User: The target is elongation factor 1-beta from Thermoplasmata, or possibly one domain of it: MAEIYSVYELFPDGDSADVATIAAAVAKAVPAGVEVKKTEVREHVFGLKKVYAEFLLNADDEMIGSKLEDALSGIEGVGSIECVSSTNV

The starting design is a 93-residue minibinder: SRRRVIRRLRRRLLEIIEDEDDPEEAIDRIIDAFRDFVDEEEAALLTVTDLFDLGGEAWEALREKIDDEDEAERLLRLFRRLFFRVMRRFRRR

How does it sit on the target?

Advisor: Its fourth and fifth helices surround the target's loop residue Phe46, using Phe52, Trp59, Leu76, Phe79, Arg80 and Phe83. Binder Phe84 covers the target's loop from Pro12 to Asp15, while binder Val48, Thr49 and Arg91 reach the strand from Gly79 to Glu82. All structures and binding outcomes here are computed predictions, not measurements.

User: Taking that as the parent sequence, what happens with tryptophan in place of Gly55, tyrosine in place of Trp59 and leucine in place of Phe79?

Advisor: Trp59 and Phe79 rest against target Phe46, which Gly55 grazes. This design is far less likely to bind, by the model, and has no reliable pose. Shrinking two walls of the pocket while adding bulk nearby may spoil the fit.

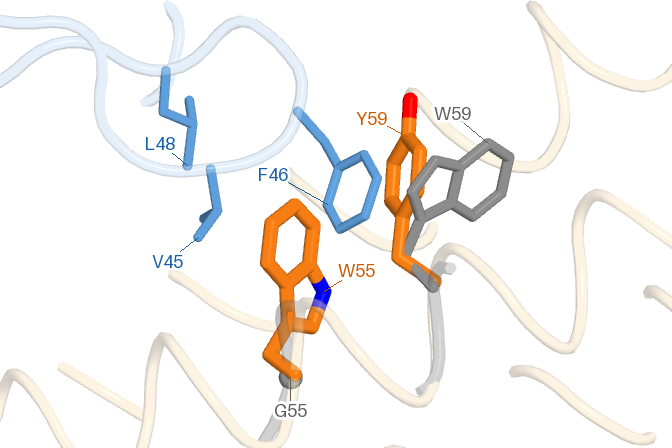
Tryptophan in place of Gly55 and tyrosine in place of Trp59 near target Val45, Phe46 and Leu48, with old side chains gray, new ones orange and target residues blue. These views use one predicted model apiece and draw its polar contacts as dashes; a bond that most other predictions lack is treated as absent in the text.

User: What about phenylalanine in place of Leu76, glutamate in place of Arg80 and leucine in place of Phe84?

Advisor: Leu76 touches target Phe46. Arg80 hydrogen-bonds to that residue's backbone and forms a salt bridge with target Asp15, whose loop Phe84 covers. The replacements are predicted to diminish binding sharply, leaving no dependable pose. Glutamate may repel Asp15, though its effect is not isolated.

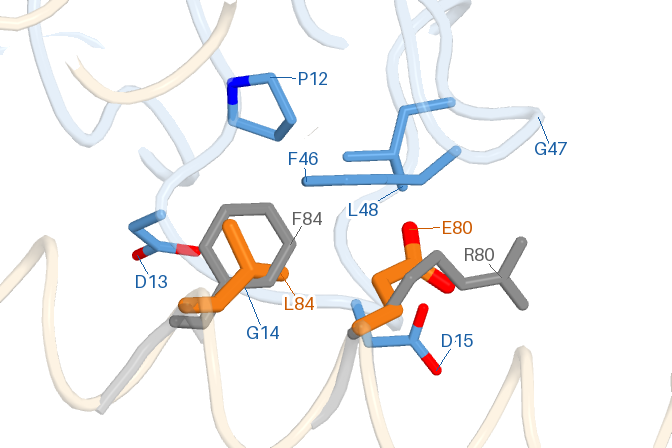
Leucine in place of Phe84 and glutamate in place of Arg80, overlaid on the parent's pose near target Asp15 and Phe46.

User: And serine in place of Thr49, tyrosine in place of Phe79 and glutamine in place of Arg80?

Advisor: Thr49 hydrogen-bonds to target Glu82, Phe79 meets target Phe46, and Arg80 links target Phe46 and Asp15. By the model, this design is more likely to bind, so it becomes the parent sequence. Tyr79 keeps the ring contact and Gln80 the backbone hydrogen bond, while Ser49 only brushes Glu82. The salt bridge is gone and thus seems dispensable, but the contacts do not explain the gain.

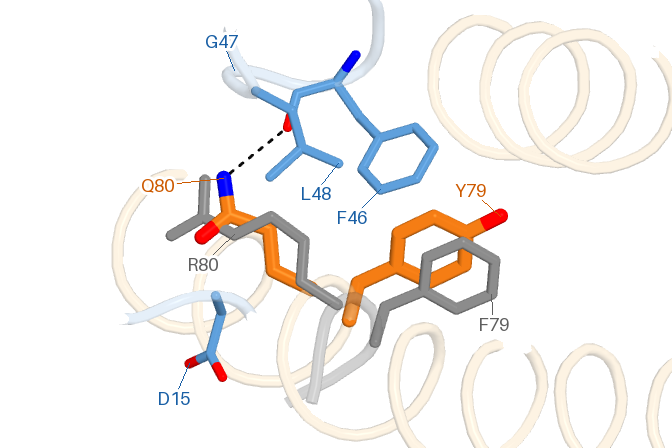
Glutamine in place of Arg80 and tyrosine in place of Phe79 near target Asp15, Phe46 and Leu48.

User: What follows from tryptophan in place of Tyr79 and methionine in place of Gln80?

Advisor: Both old residues touch target Phe46, Gln80 also bonding to its backbone. The pair is predicted to diminish binding greatly. Both new residues still reach Phe46, but methionine cannot donate the hydrogen bond and binder Leu76 loses contact. New hydrogen bonds to target His44 and Glu82 apparently do not compensate.

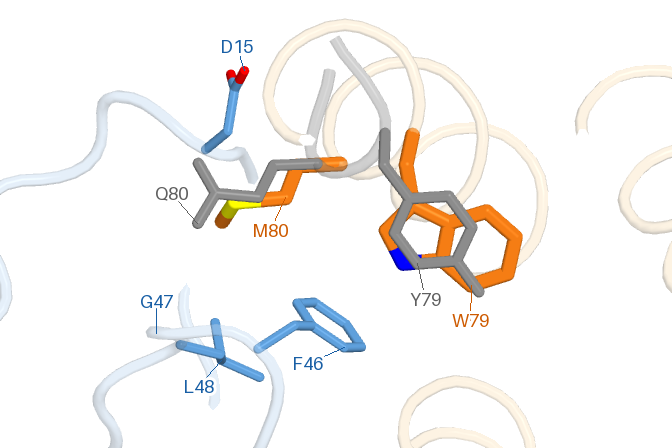
Methionine in place of Gln80 and tryptophan in place of Tyr79 near target Asp15 and Phe46.

User: How about arginine in place of Ser49 and tyrosine in place of Gln80?

Advisor: Ser49 skims target Glu82, and Gln80 lies against target Phe46 and Leu48. Binding is much less likely, by the model, and no trustworthy pose emerges. Either larger side chain could crowd the interface.

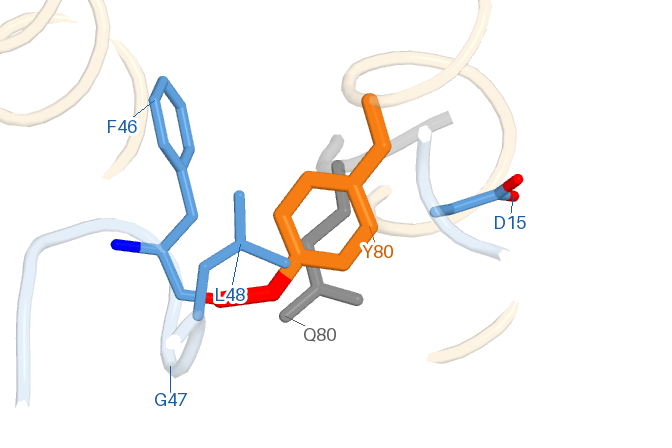
Tyrosine in place of Gln80 near target Asp15, Phe46 and Leu48.

User: Consider isoleucine in place of Gln80, isoleucine in place of Arg81 and tyrosine in place of Phe84.

Advisor: Gln80 bonds to the backbone of target Phe46, Arg81 grazes target Asp15, and Phe84 spans target Pro12 to Asp15. These are predicted to diminish binding steeply. Ile80 touches Phe46 without the hydrogen bond, Ile81 remains marginal, and Tyr84 loses Pro12. As with methionine, nonpolar contact at position 80 may be a poor substitute for that bond.

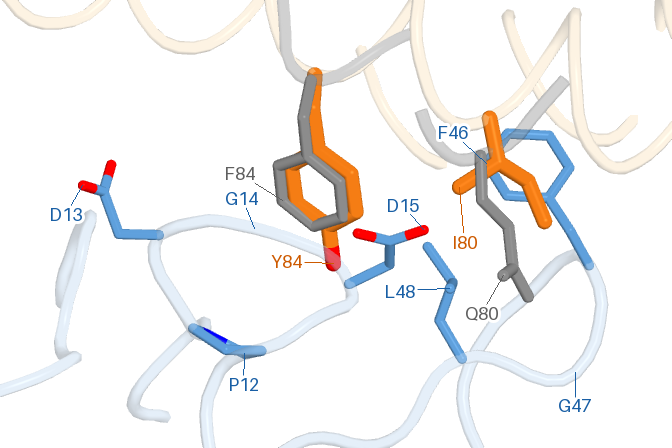
Tyrosine in place of Phe84 and isoleucine in place of Gln80 near target Pro12, Asp15 and Phe46.

User: What of tyrosine in place of Gly56 and arginine in place of Gln80?

Advisor: Gly56 lightly touches target Val45 and Phe46, and Gln80 holds the latter's backbone. The model makes this design less likely to bind. Arg80 keeps that bond and restores the Asp15 salt bridge, and Tyr56 presses on Val45 and Phe46, but binder Phe52 loses target Leu48. The added ring may displace neighboring packing.

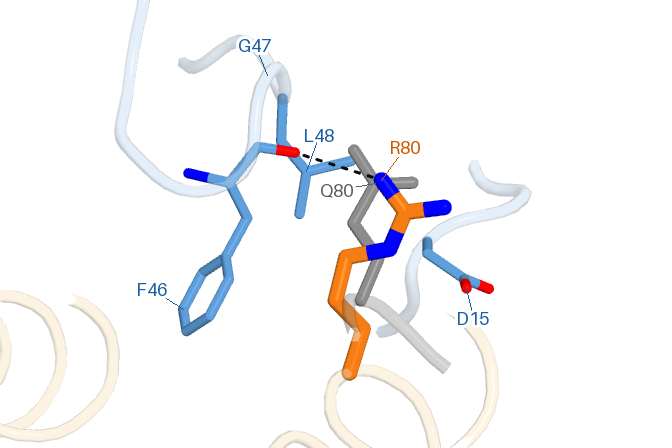
Arginine in place of Gln80 near target Asp15, Phe46 and Leu48.

User: And tyrosine in place of Phe52 with lysine in place of Arg81?

Advisor: Phe52 lies across target Phe11, His44, Val45, Phe46 and Leu48, while Arg81 hardly reaches target Asp15. Together the replacements are predicted to boost binding, giving a new parent sequence. Both keep the old contacts. Binder Ser49 gains a backbone hydrogen bond with target Glu82 and binder Arg91 a salt bridge with target Asp13, so a small shift in seating may help.

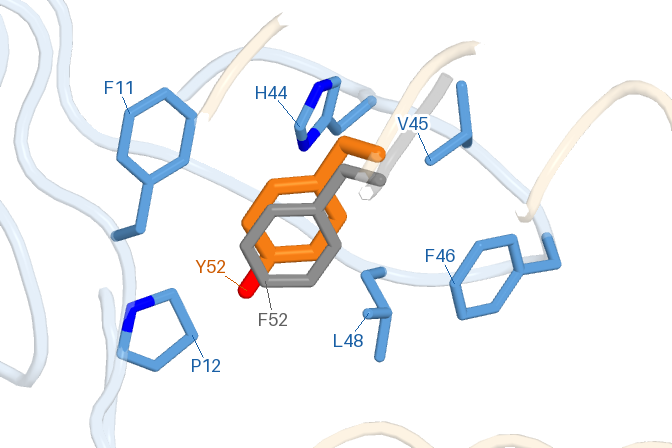
Tyrosine in place of Phe52 near target Phe11, His44, Val45 and Phe46.

User: What comes of glutamate in place of Gln80, methionine in place of Phe83 and leucine in place of Phe84?

Advisor: Gln80 and Phe83 contact target Phe46, and Phe84 covers the target's Asp13 loop. This design is far less likely to bind, by the model, with no credible pose. Losing two rings and putting a negative charge near target aspartates could each contribute.

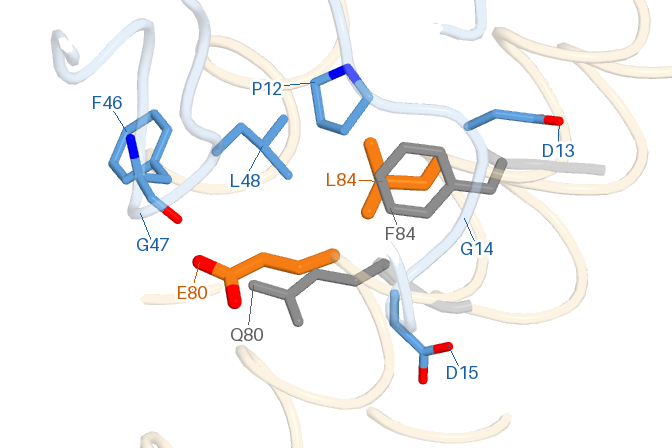
Leucine in place of Phe84 and glutamate in place of Gln80 near target Asp13, Asp15 and Phe46.

User: How about leucine in place of Val48 and lysine in place of Arg91?

Advisor: Val48 sits on target Phe11 and Ser80, while Arg91 links target Asp13 and the Gly79 backbone. The pair is predicted to diminish binding heavily. Leucine loses Phe11 and only grazes Ser80, and lysine keeps the backbone bond but loses the salt bridge. Leucine may be too long here, and lysine less able than arginine to hold two partners.

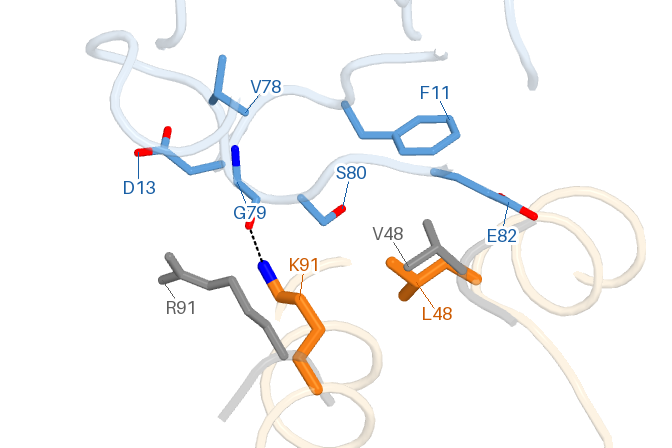
Lysine in place of Arg91 and leucine in place of Val48 near target Phe11, Asp13, Gly79 and Ser80.

User: What about proline in place of Val48 and alanine in place of Gly56?

Advisor: Val48 meets target Phe11 and Ser80, and Gly56 skims target Val45 and Phe46. Binding becomes more likely, by the model, and this is now the parent sequence. Pro48 keeps both contacts, Ala56 settles against Val45 and Phe46, and binder Arg91 adds a bond to the backbone of target Val78. Proline may suit the helix's start, while alanine's methyl plausibly fills a small gap.

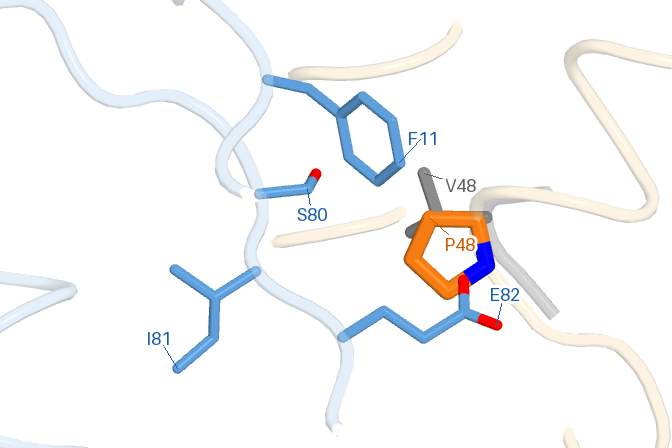
Proline in place of Val48 near target Phe11 and Ser80.

User: And lysine in place of Thr47 with aspartate in place of Arg92?

Advisor: Thr47, in a binder loop, just reaches target Glu82, and Arg92 has no lasting contact. The replacements are predicted to boost binding and join the parent sequence. Lys47 lies against Glu82, Asp92 stays clear of the target, and binder Arg91 loses its Val78 bond. Opposite charges may favor the lysine, although no salt bridge appears.

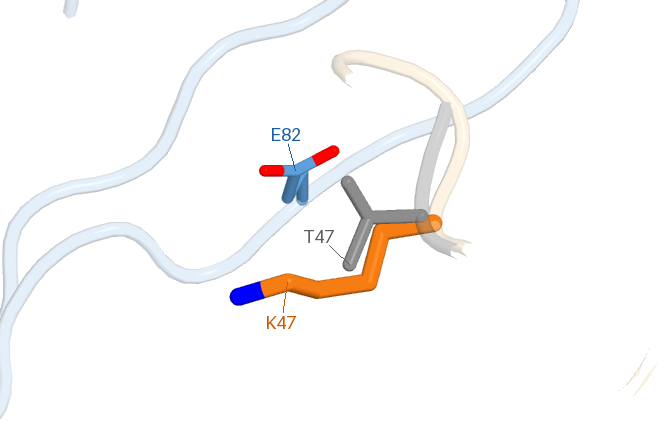
Lysine in place of Thr47 beside target Glu82.

User: Consider valine in place of Tyr52, tryptophan in place of Ala56 and lysine in place of Phe84.

Advisor: Tyr52 covers target Phe11, His44 and Val45, Ala56 meets target Val45 and Phe46, and Phe84 lies along the target's Asp13 loop. By the model, binding is far less likely, and the pose is uncertain. Removing two broad rings and crowding a tight spot probably disrupts the packing.

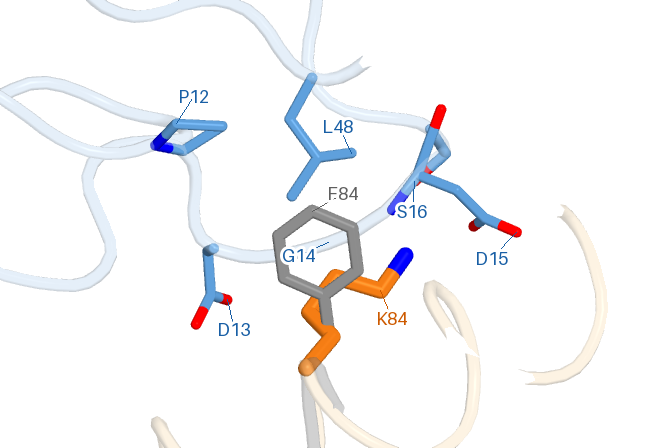
Lysine in place of Phe84, overlaid on the parent's pose near target Pro12 to Ser16 and Leu48.

User: What happens with glycine in place of Asp21 and valine in place of Leu76?

Advisor: Asp21 is in a loop with no steady target contact, and Leu76 touches target Phe46. Predicted binding is about the same, so the parent sequence stands. Val76 still reaches Phe46, suggesting some freedom in size there.

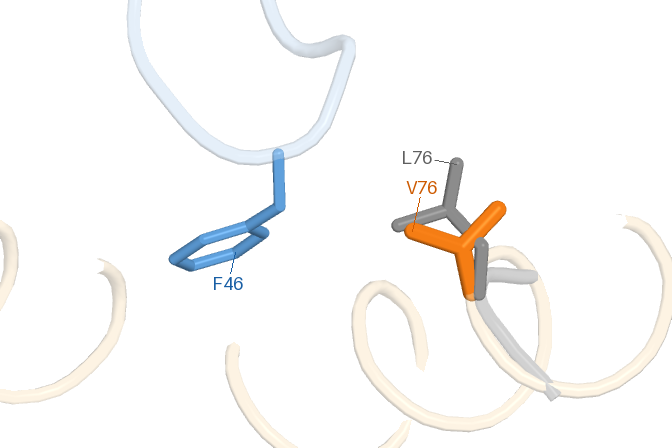
Valine in place of Leu76 beside target Phe46.

User: And alanine in place of Tyr52 with histidine in place of Arg91?

Advisor: Tyr52 rests on target Phe11, His44 and Val45, and Arg91 holds target Asp13 and Gly79. These are predicted to diminish binding severely, with no convincing pose. Alanine lacks the ring's surface, and histidine is shorter than arginine and mostly uncharged, so both anchors may be lost.

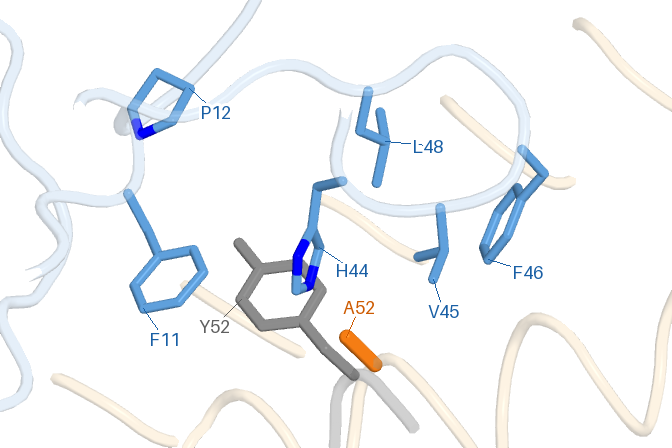
Alanine in place of Tyr52 near target Phe11, His44 and Val45.

User: What of phenylalanine in place of Leu51 and valine in place of Leu76?

Advisor: Leu51 makes no regular target contact, while Leu76 borders target Phe46. This design is about as likely to bind, by the model, and is not kept. Phe51 stays off the interface and Val76 again touches Phe46, which probably explains the tolerance.

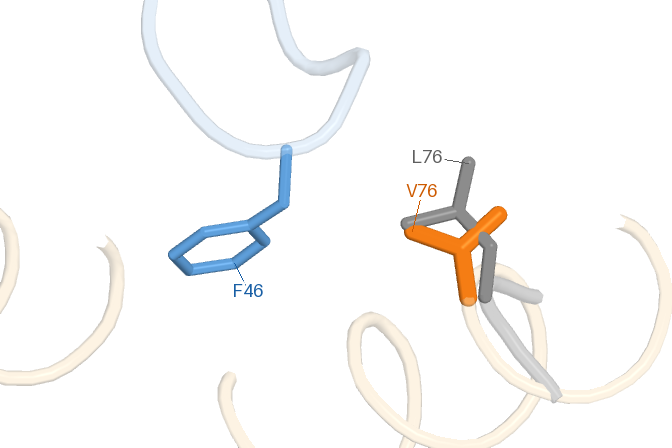
Valine in place of Leu76 next to target Phe46.

User: How about alanine in place of Val5, alanine in place of Gly55 and tryptophan in place of Phe90?

Advisor: Of these, only Gly55 touches the target, faintly, at Phe46. Predicted binding is essentially unchanged, and the parent sequence stays. Ala55 now rests on Phe46 and the other two remain out of contact, so a methyl seems to fit without clear benefit.

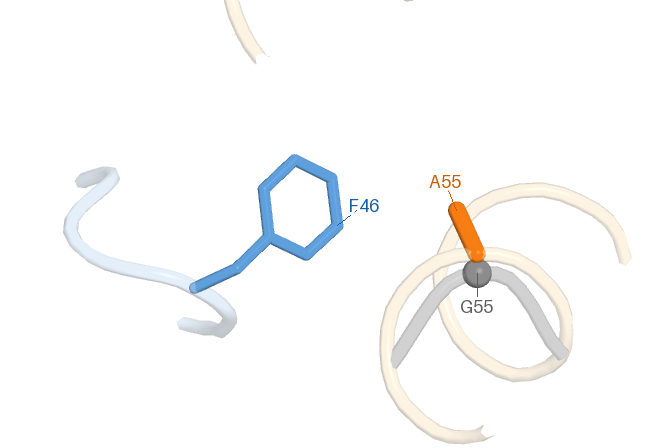
Alanine in place of Gly55 beside target Phe46.

User: Which design is best overall, and what does this target want?

Advisor: The best carries Lys47, Pro48, Ser49, Tyr52, Ala56, Tyr79, Gln80, Lys81 and Asp92. By the model, it is far more likely to bind than the start, and its interface is confidently predicted. Its sequence is: SRRRVIRRLRRRLLEIIEDEDDPEEAIDRIIDAFRDFVDEEEAALLKPSDLYDLGAEAWEALREKIDDEDEAERLLRLYQKLFFRVMRRFRDR

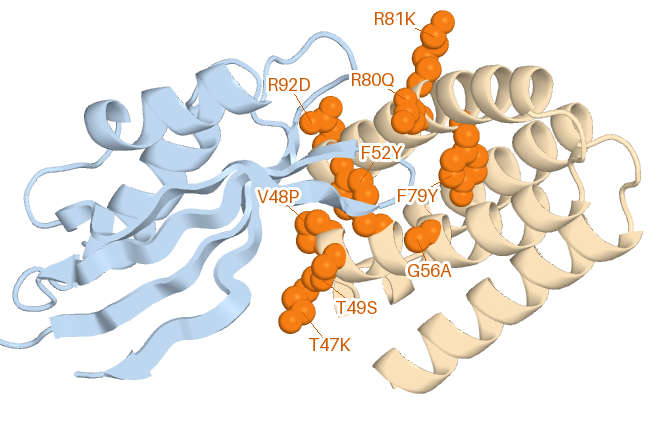
The final complex, with the target pale blue, the binder pale orange and side chains that differ from the start as orange spheres.

The replacements came in groups, so individual roles are inferred. The predictions favor enclosing target Phe46 with aromatic binder residues at 59, 79 and 83, leucine or valine at 76, and a small residue at 56. At binder position 80 they favor glutamine, which hydrogen-bonds to the Phe46 backbone.

Around that core, they favor binder Tyr52 across target Phe11, His44 and Val45, and binder Phe84 over target Pro12 to Asp15. A compact residue at binder position 48 suits target Phe11 and Ser80. Binder Lys47 and Ser49 meet target Glu82, while binder Arg88 and Arg91 hold target Asp13, with Arg91 also reaching Gly79.

In the binder, the predictions argue against large rings at 55 or 56, against acidic, nonpolar or aromatic residues at 80, and against giving up the rings at 52 and 84 or the arginine at 91.